The target was dTDP-4-dehydrorhamnose 3,5-epimerase from Actinomycetes, an enzyme of the pathway that makes dTDP-rhamnose. The site combined a largely hydrophobic helical stretch near its C-terminus with neighbouring loops and several charged side chains.

Target sequence: MKYTPTKVAGVTIIDLELRRDHRGFTWRSFCARDFAAHGLNLDVAQTNIVFNYTRGTVRGLHRTVPPHAEATLLRCTRGAIVAAAVDVRPDSLTYGDHVMIELAADDHRTLFLPPYVAHGFQTLVDDTEVTYHTSGRHAAAEEQGLRWDDPEFGVTWPIPVTVISEQDASWPSAQTRLAPMEQVAPCLSR

Starting minibinder, 64 residues: SYEALIKLRDVLKKEPNLTSKEFVKKYYKKYKEAIEKLMKSPKFKDVLQDWLDVYLFLKRSINQ

In silico complex, binder last:
Amino acid sequence: MKYTPTKVAGVTIIDLELRRDHRGFTWRSFCARDFAAHGLNLDVAQTNIVFNYTRGTVRGLHRTVPPHAEATLLRCTRGAIVAAAVDVRPDSLTYGDHVMIELAADDHRTLFLPPYVAHGFQTLVDDTEVTYHTSGRHAAAEEQGLRWDDPEFGVTWPIPVTVISEQDASWPSAQTRLAPMEQVAPCLSR
Amino acid sequence: SYEALIKLRDVLKKEPNLTSKEFVKKYYKKYKEAIEKLMKSPKFKDVLQDWLDVYLFLKRSINQ
């Protein structure tokens, strides 16, 4: 496996090695020891498959929050996506940076997402399948949602959004959250 | 007390072009404990949920 760091600290592209013969090819999509040797820790607890009928479908953005760490290994297993990763970790050297990574089934590559990084994707073709491997640190805490088009992140999706869940469409932007702050601002006037 | 918020507002007054990214990178480590305690307080817990909110709150308070 070839490990390529991205502009967001700990978000890593993993190119899979195909072993070919006259029957076809084989590949290892995950190896805990090889990941650990490259500083990637994933104790897989769940694998989820997400199928998307419609080109332009957006899912996200989502993150876990401390203390509930969840690392993710993401792969497009049919069709193609653009995956987004937004660094919202305030102690990160890459805080506020984001990456957009194209993942197609024929690319034979995966994306590692460390805990607390906000992530999501948009499908580029109809009938796109995404596979998630997530770590087994299951606390009762929910994933936190972040608005997919919040201007403060600077994420630019490659095509118009066609399908998005009611929940993902309803996350407030940072500016929307700011609106009630006028009632607490007087505490700073002294 | 609100002393950490006031100090950070004064920083943003002196550096009006400081972006949210630059602000968090520069000041998170120094003010983490004081600010995150305030973020959990009854007055701020529904308003300041992350460090982006802190930046935006302080920027708005300067314009008033």

All structures and binding outcomes described here were predicted by computation, and none was measured in an experiment.

## Step 1: K43E

K43E left predicted binding essentially unchanged and was not kept. Lys43, in a binder loop, had rested against the target's Val184, which the glutamate only grazed. Reversing the charge here seemed to matter little.

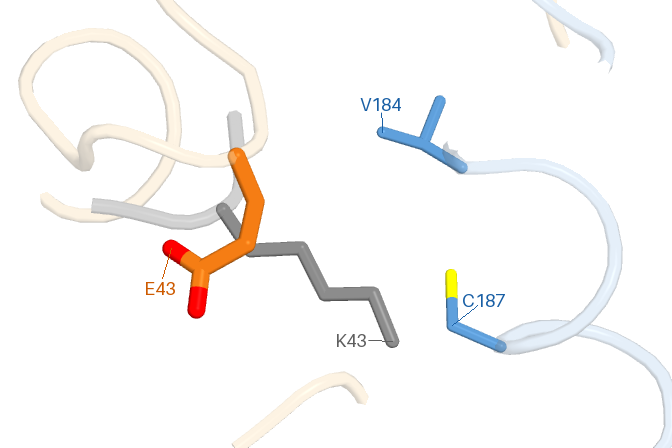
K43E beside target Val184 and Cys187, with the old side chain gray, the new one orange and target residues blue. These views use one predicted model apiece and draw its polar contacts as dashes; some don't hold up in repeat predictions, and the text doesn't count them.

## Step 2: Y28R/F57L

The Y28R/F57L variant was predicted to bind far more weakly and had no reliable pose. Tyr28, in the binder's second helix, had covered target Pro90 and Asp91, while Phe57, in the third, lay across target Met181, Val184, Ala185 and Leu188. Losing either broad aromatic surface could have been responsible.

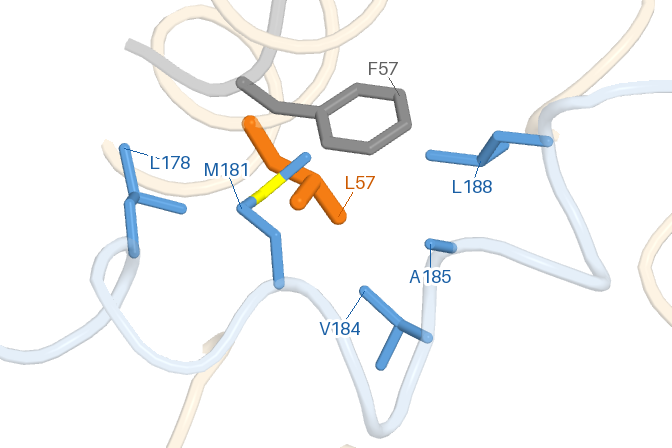
F57L with target Leu178, Met181, Val184, Ala185 and Leu188.

## Step 3: Q49L/L52M

With Q49L/L52M the design was predicted to bind more tightly, and both substitutions were carried forward. In the binder's loop, Gln49 had only brushed target Arg177, whereas leucine packed against it and Gln144. In the third helix, Met52 kept the old leucine's contact with target Glu152, reached Phe153 and made a backbone hydrogen bond to Tyr95. A longer, flexible side chain may have fitted this partly aromatic surface better, though the two substitutions were not separated here.

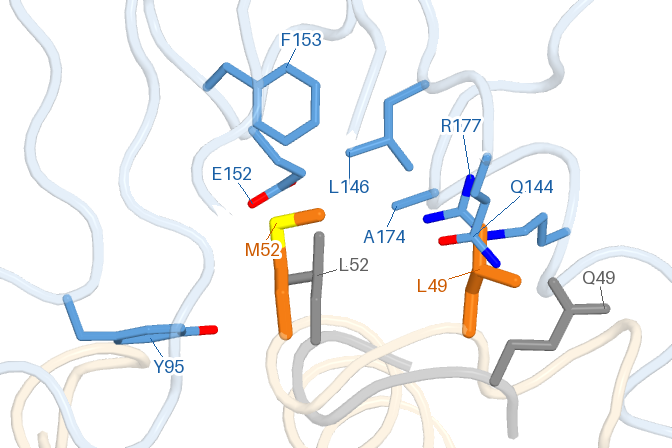
Q49L and L52M among target Tyr95, Gln144, Glu152, Phe153 and Arg177.

## Step 4: Q64L

Q64L gave tighter predicted binding and became part of the best design so far. The binder's last residue went from skimming target Ala185 to skimming Met181 as well. Leucine suits such nonpolar neighbours, but contacts this faint hardly explained the gain.

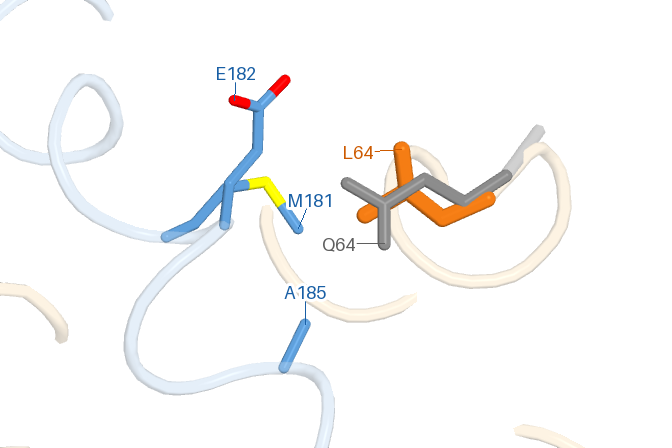
Q64L near target Met181, Glu182 and Ala185.

## Step 5: M52L

The reversion M52L was predicted to bind much more weakly, with no dependable pose. It removed the methionine that had engaged target Tyr95, Glu152 and Phe153. Since the starting binder had accommodated leucine here, the need for methionine may have depended on the other substitutions now present.

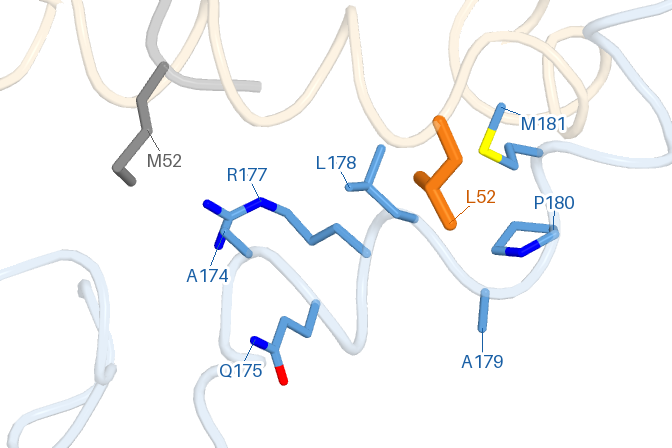
M52L overlaid on the earlier design's pose, near target Ala174, Arg177 and Leu178.

## Step 6: Y2D/M52L

Predicted binding fell sharply with Y2D/M52L. Near the binder's N-terminus, Tyr2 had leaned on target Cys187, which aspartate scarcely reached. Binder Leu52 touched target Glu152 and Ala174 but lacked the Phe153 contact and Tyr95 hydrogen bond. Given step 5, the leucine alone could have accounted for the loss.

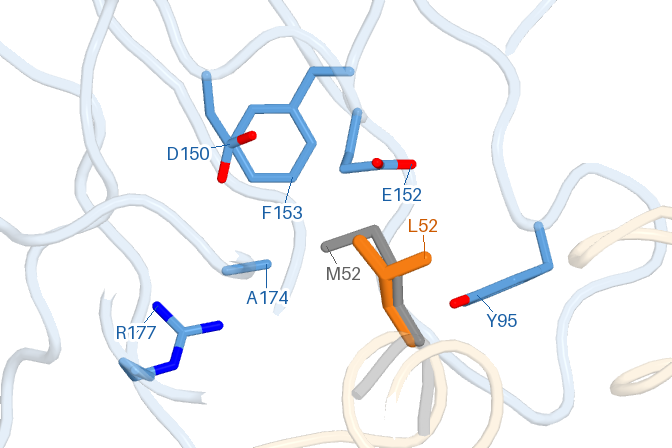
M52L with target Tyr95, Glu152, Phe153 and Ala174.

## Step 7: D46N/L48V

The loop variant D46N/L48V was predicted to bind far more weakly. Binder residue 46 remained at the fringe of target Arg177, and residue 48 had no lasting contact in either form. Binder Phe44 lost target Cys187, but that explained little of so large a drop.

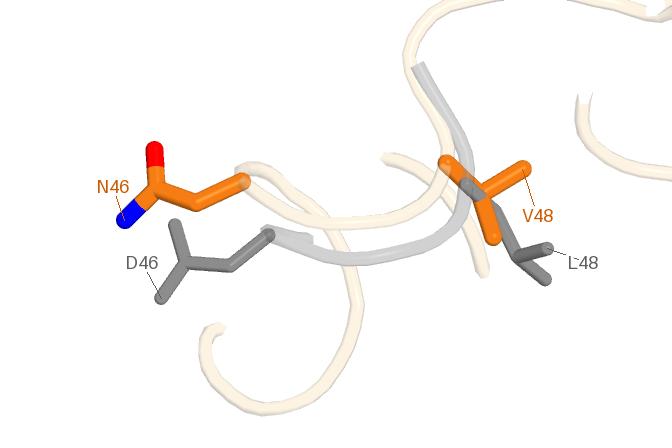
D46N and L48V, with no target residue close enough to be drawn.

## Step 8: L5R/L56V/F57M/L64G

L5R/L56V/F57M/L64G greatly weakened predicted binding and left the pose uncertain. It put a charge where the binder's first helix had met target Leu188, shortened the side chain lying on target Glu152 and Leu178, and removed the ring of binder Phe57. The terminal glycine also replaced the leucine from step 4. Thinner hydrophobic packing was a likely cause, though no single substitution could be blamed.

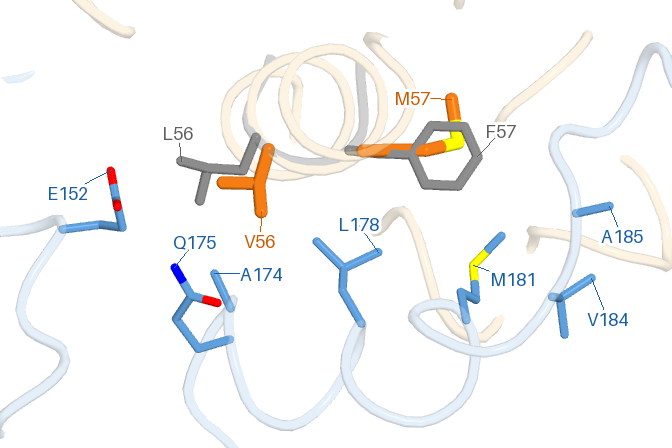
L56V and F57M with target Glu152, Leu178, Met181 and Val184.

## Step 9: I6W/R9M/D50E/M52K

The design carrying I6W/R9M/D50E/M52K was predicted to bind much more weakly and could not be placed reliably. In the binder's first helix, Ile6 and Arg9 had both contacted target Leu188, the arginine also hydrogen bonding to its backbone, as a methionine side chain cannot. Binder Asp50 had paired with target Arg63. Glutamate preserved that charge, but tryptophan added bulk and lysine would have brought a charge towards target Phe153, so several causes were plausible.

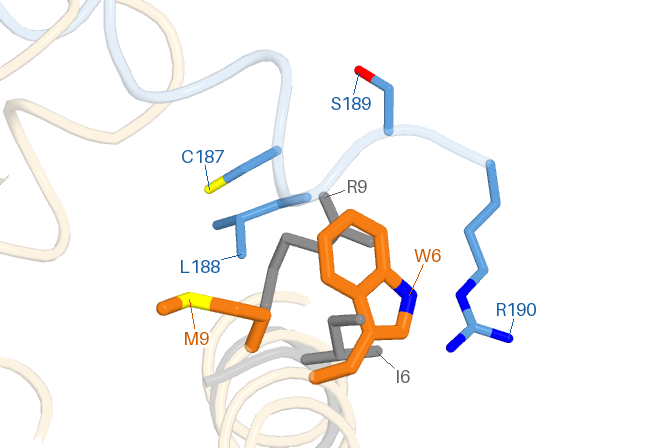
I6W and R9M superimposed on the earlier design's pose, beside target Cys187, Leu188 and Ser189.

## Step 10: F57Y

With F57Y alone, the design was predicted to bind more weakly. Tyrosine retained the contacts with target Leu178, Met181 and Leu188 but lost Val184 and Ala185. The added hydroxyl probably sat poorly on this nonpolar patch and shifted the ring.

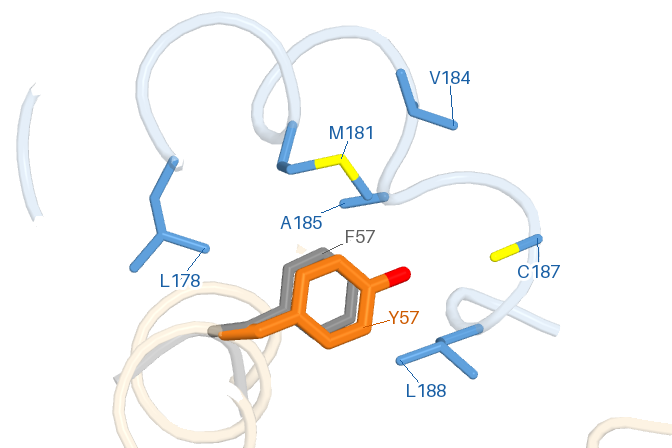
F57Y with target Leu178, Met181, Val184, Ala185 and Leu188.

## Step 11: K43E/D46N/L48V/D50P

The combination K43E/D46N/L48V/D50P was predicted to bind more tightly and became the best design so far. Binder Glu43 rested on target Val184, and Asn46 now met target Pro180. Binder Val48 packed against target Gln144 and Arg177, with a backbone hydrogen bond to Gln144. Its neighbour Leu49 left those two residues and lay against target Val88, Leu146 and Phe153. Pro50, at the start of the third helix, gave up the salt bridge to target Arg63 and made no stable contact.

Earlier, K43E had been neutral and D46N/L48V strongly unfavourable. Proline restricts the backbone and may have reshaped the preceding loop so that these residues could engage, but D50P was never tried alone.

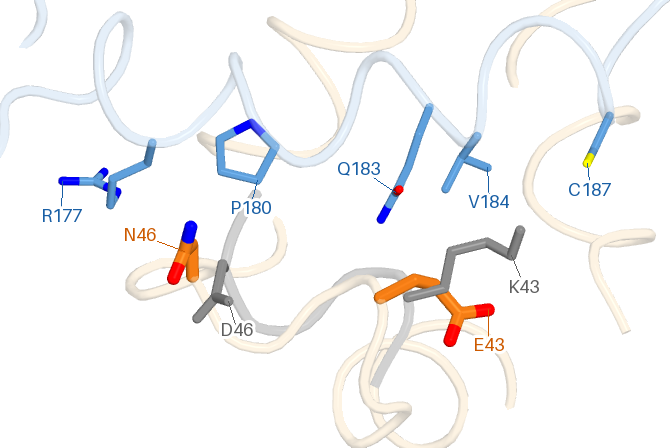
K43E and D46N near target Arg177, Pro180, Val184 and Cys187.

## Step 12: F44L/V48N/L49V/W51I

Far weaker binding was predicted for F44L/V48N/L49V/W51I, which had no convincing pose. Binder Phe44 had covered target Met181 and Val184, and Trp51 had lain on target Pro90. Both rings were removed, while Leu49 was shortened and Val48 made polar. Together these changes probably stripped too much nonpolar surface from the loop and adjoining helix.

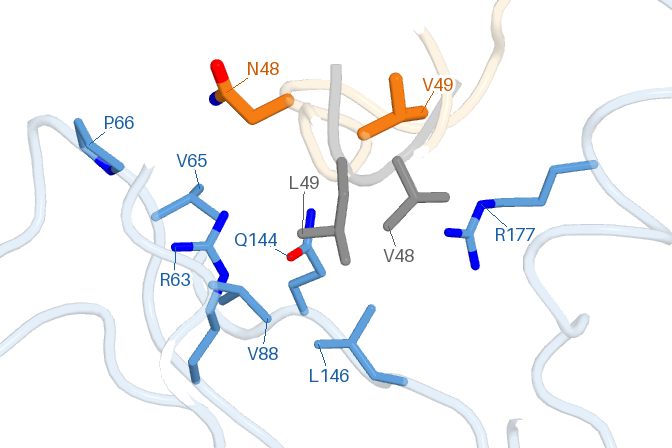
V48N and L49V laid onto the earlier design's pose, among target Val88, Gln144, Leu146 and Arg177.

## Step 13: R9P/Y28N/L49F/M52K

R9P/Y28N/L49F/M52K was predicted to bind far more weakly, and its placement was unresolved. Proline removed the arginine that had hydrogen bonded to target Leu188 and may have distorted the first helix, while asparagine offered target Pro90 less surface than tyrosine. Binder positions 49 and 52, both previously against target Phe153, gained bulk and charge respectively. These effects could not be separated.

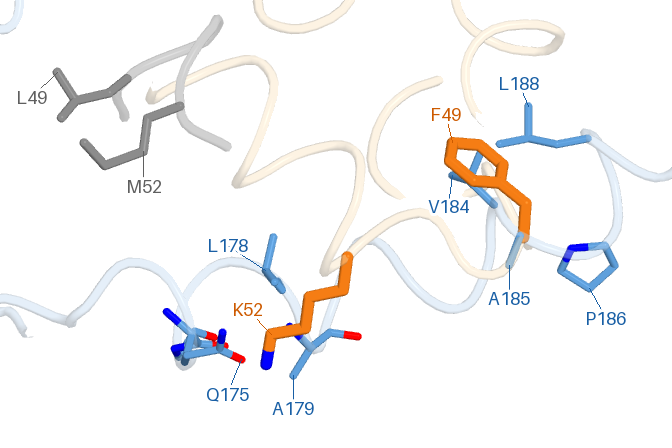
L49F and M52K overlaid on the earlier design's pose, with target Leu178, Val184 and Leu188.

## Step 14: N46H/L56S/F57L/L58E

A large loss of predicted binding followed N46H/L56S/F57L/L58E, with no trustworthy pose. Binder Asn46 had contacted target Pro180, and Leu58 had only grazed target Leu188. Binder Leu56 and Phe57 had been more extensively engaged, so shrinking both, as in step 8, was a plausible but unproven cause.

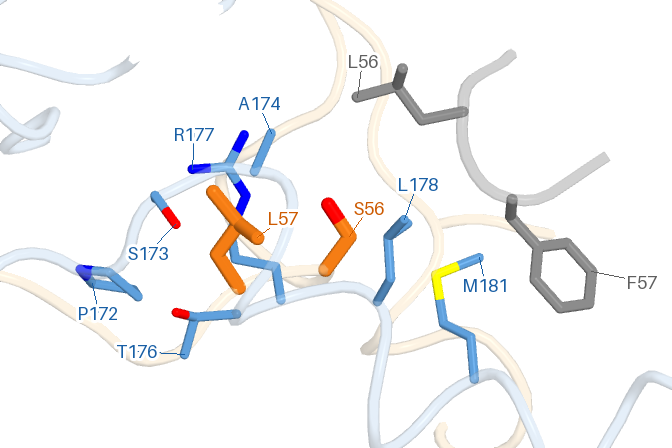
L56S and F57L placed on the earlier design's pose, near target Ala174, Arg177, Leu178 and Met181.

## Step 15: Y2V/R9F/K21H/L49I

The Y2V/R9F/K21H/L49I variant was predicted to bind much more weakly. Binder Val2 lost the tyrosine's contacts with target Val184, Cys187 and Leu188, and Phe9 touched target Leu188 without hydrogen bonding. In the second helix, His21 traded a salt bridge with target Asp97 for a hydrogen bond to the Tyr95 backbone. Binder Ile49 kept the leucine's partners, which suggested that the cost lay mainly elsewhere.

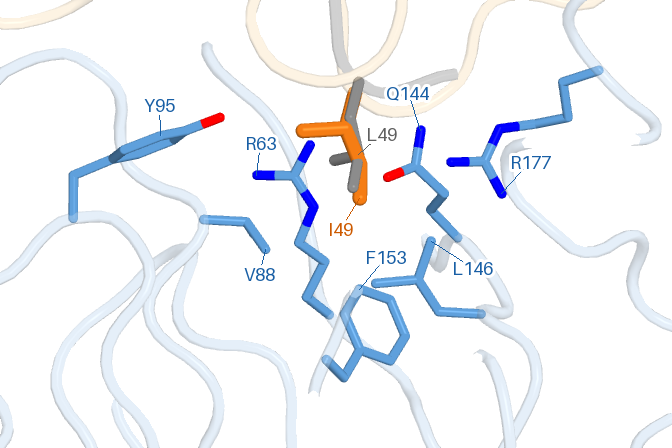
L49I with target Val88, Leu146 and Phe153.

## Step 16: M52L

Tried with the step 11 substitutions in place, M52L was again predicted to bind far more weakly and gave no credible pose. The new loop contacts apparently could not replace the methionine's fit against target Tyr95, Glu152 and Phe153.

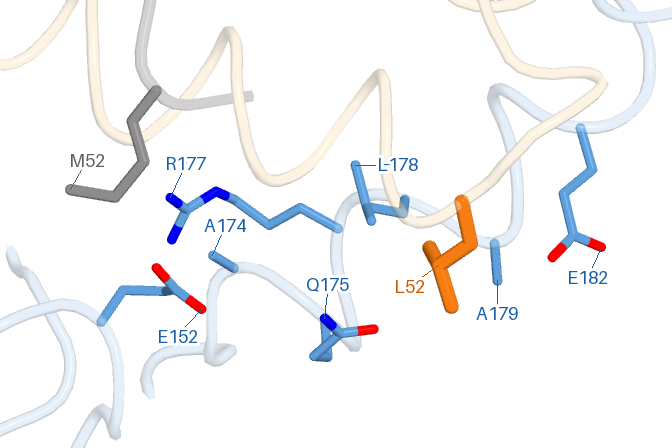
M52L superimposed on the earlier design's pose, near target Glu152, Ala174, Arg177 and Leu178.

## The final design

The best design overall came from step 11. It carried K43E/D46N/L48V/Q49L/D50P/L52M/Q64L and was predicted to bind far more tightly than the starting design, with a confidently modelled interface.

Final sequence: SYEALIKLRDVLKKEPNLTSKEFVKKYYKKYKEAIEKLMKSPEFKNVVLPWMDVYLFLKRSINL

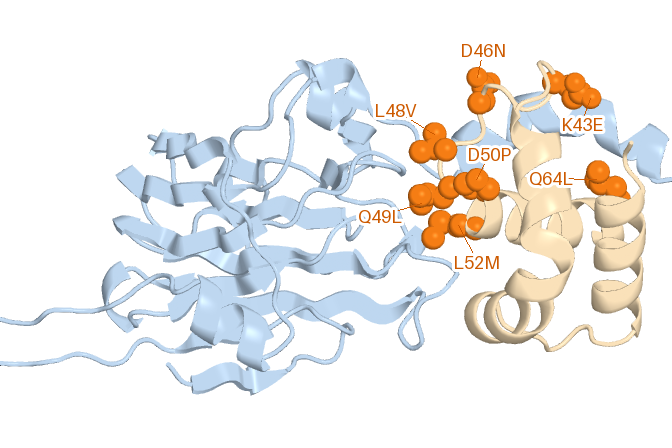
The final complex, with the target pale blue, the binder pale orange and side chains that differ from the start as orange spheres.

The predictions most clearly favoured two binder residues: a flexible methionine at 52, against target Glu152 and Phe153, and a phenylalanine at 57, across target Met181, Val184, Ala185 and Leu188. Leucine at 64 also helped, for unclear reasons. Around the loop, they favoured nonpolar Val48 and Leu49 together with Asn46 and Pro50, best treated as a set.

Evidence for other positions came only from combined substitutions. It supported keeping aromatic rings at 2, 28, 44 and 51, aliphatic side chains at 5, 6 and 56, Arg9 for the backbone of target Leu188, and Lys21 opposite target Asp97. The predictions argued against leucine at 52, tyrosine at 57, D46N/L48V on its own, and making several of the binder's hydrophobic contact residues smaller or more polar at once.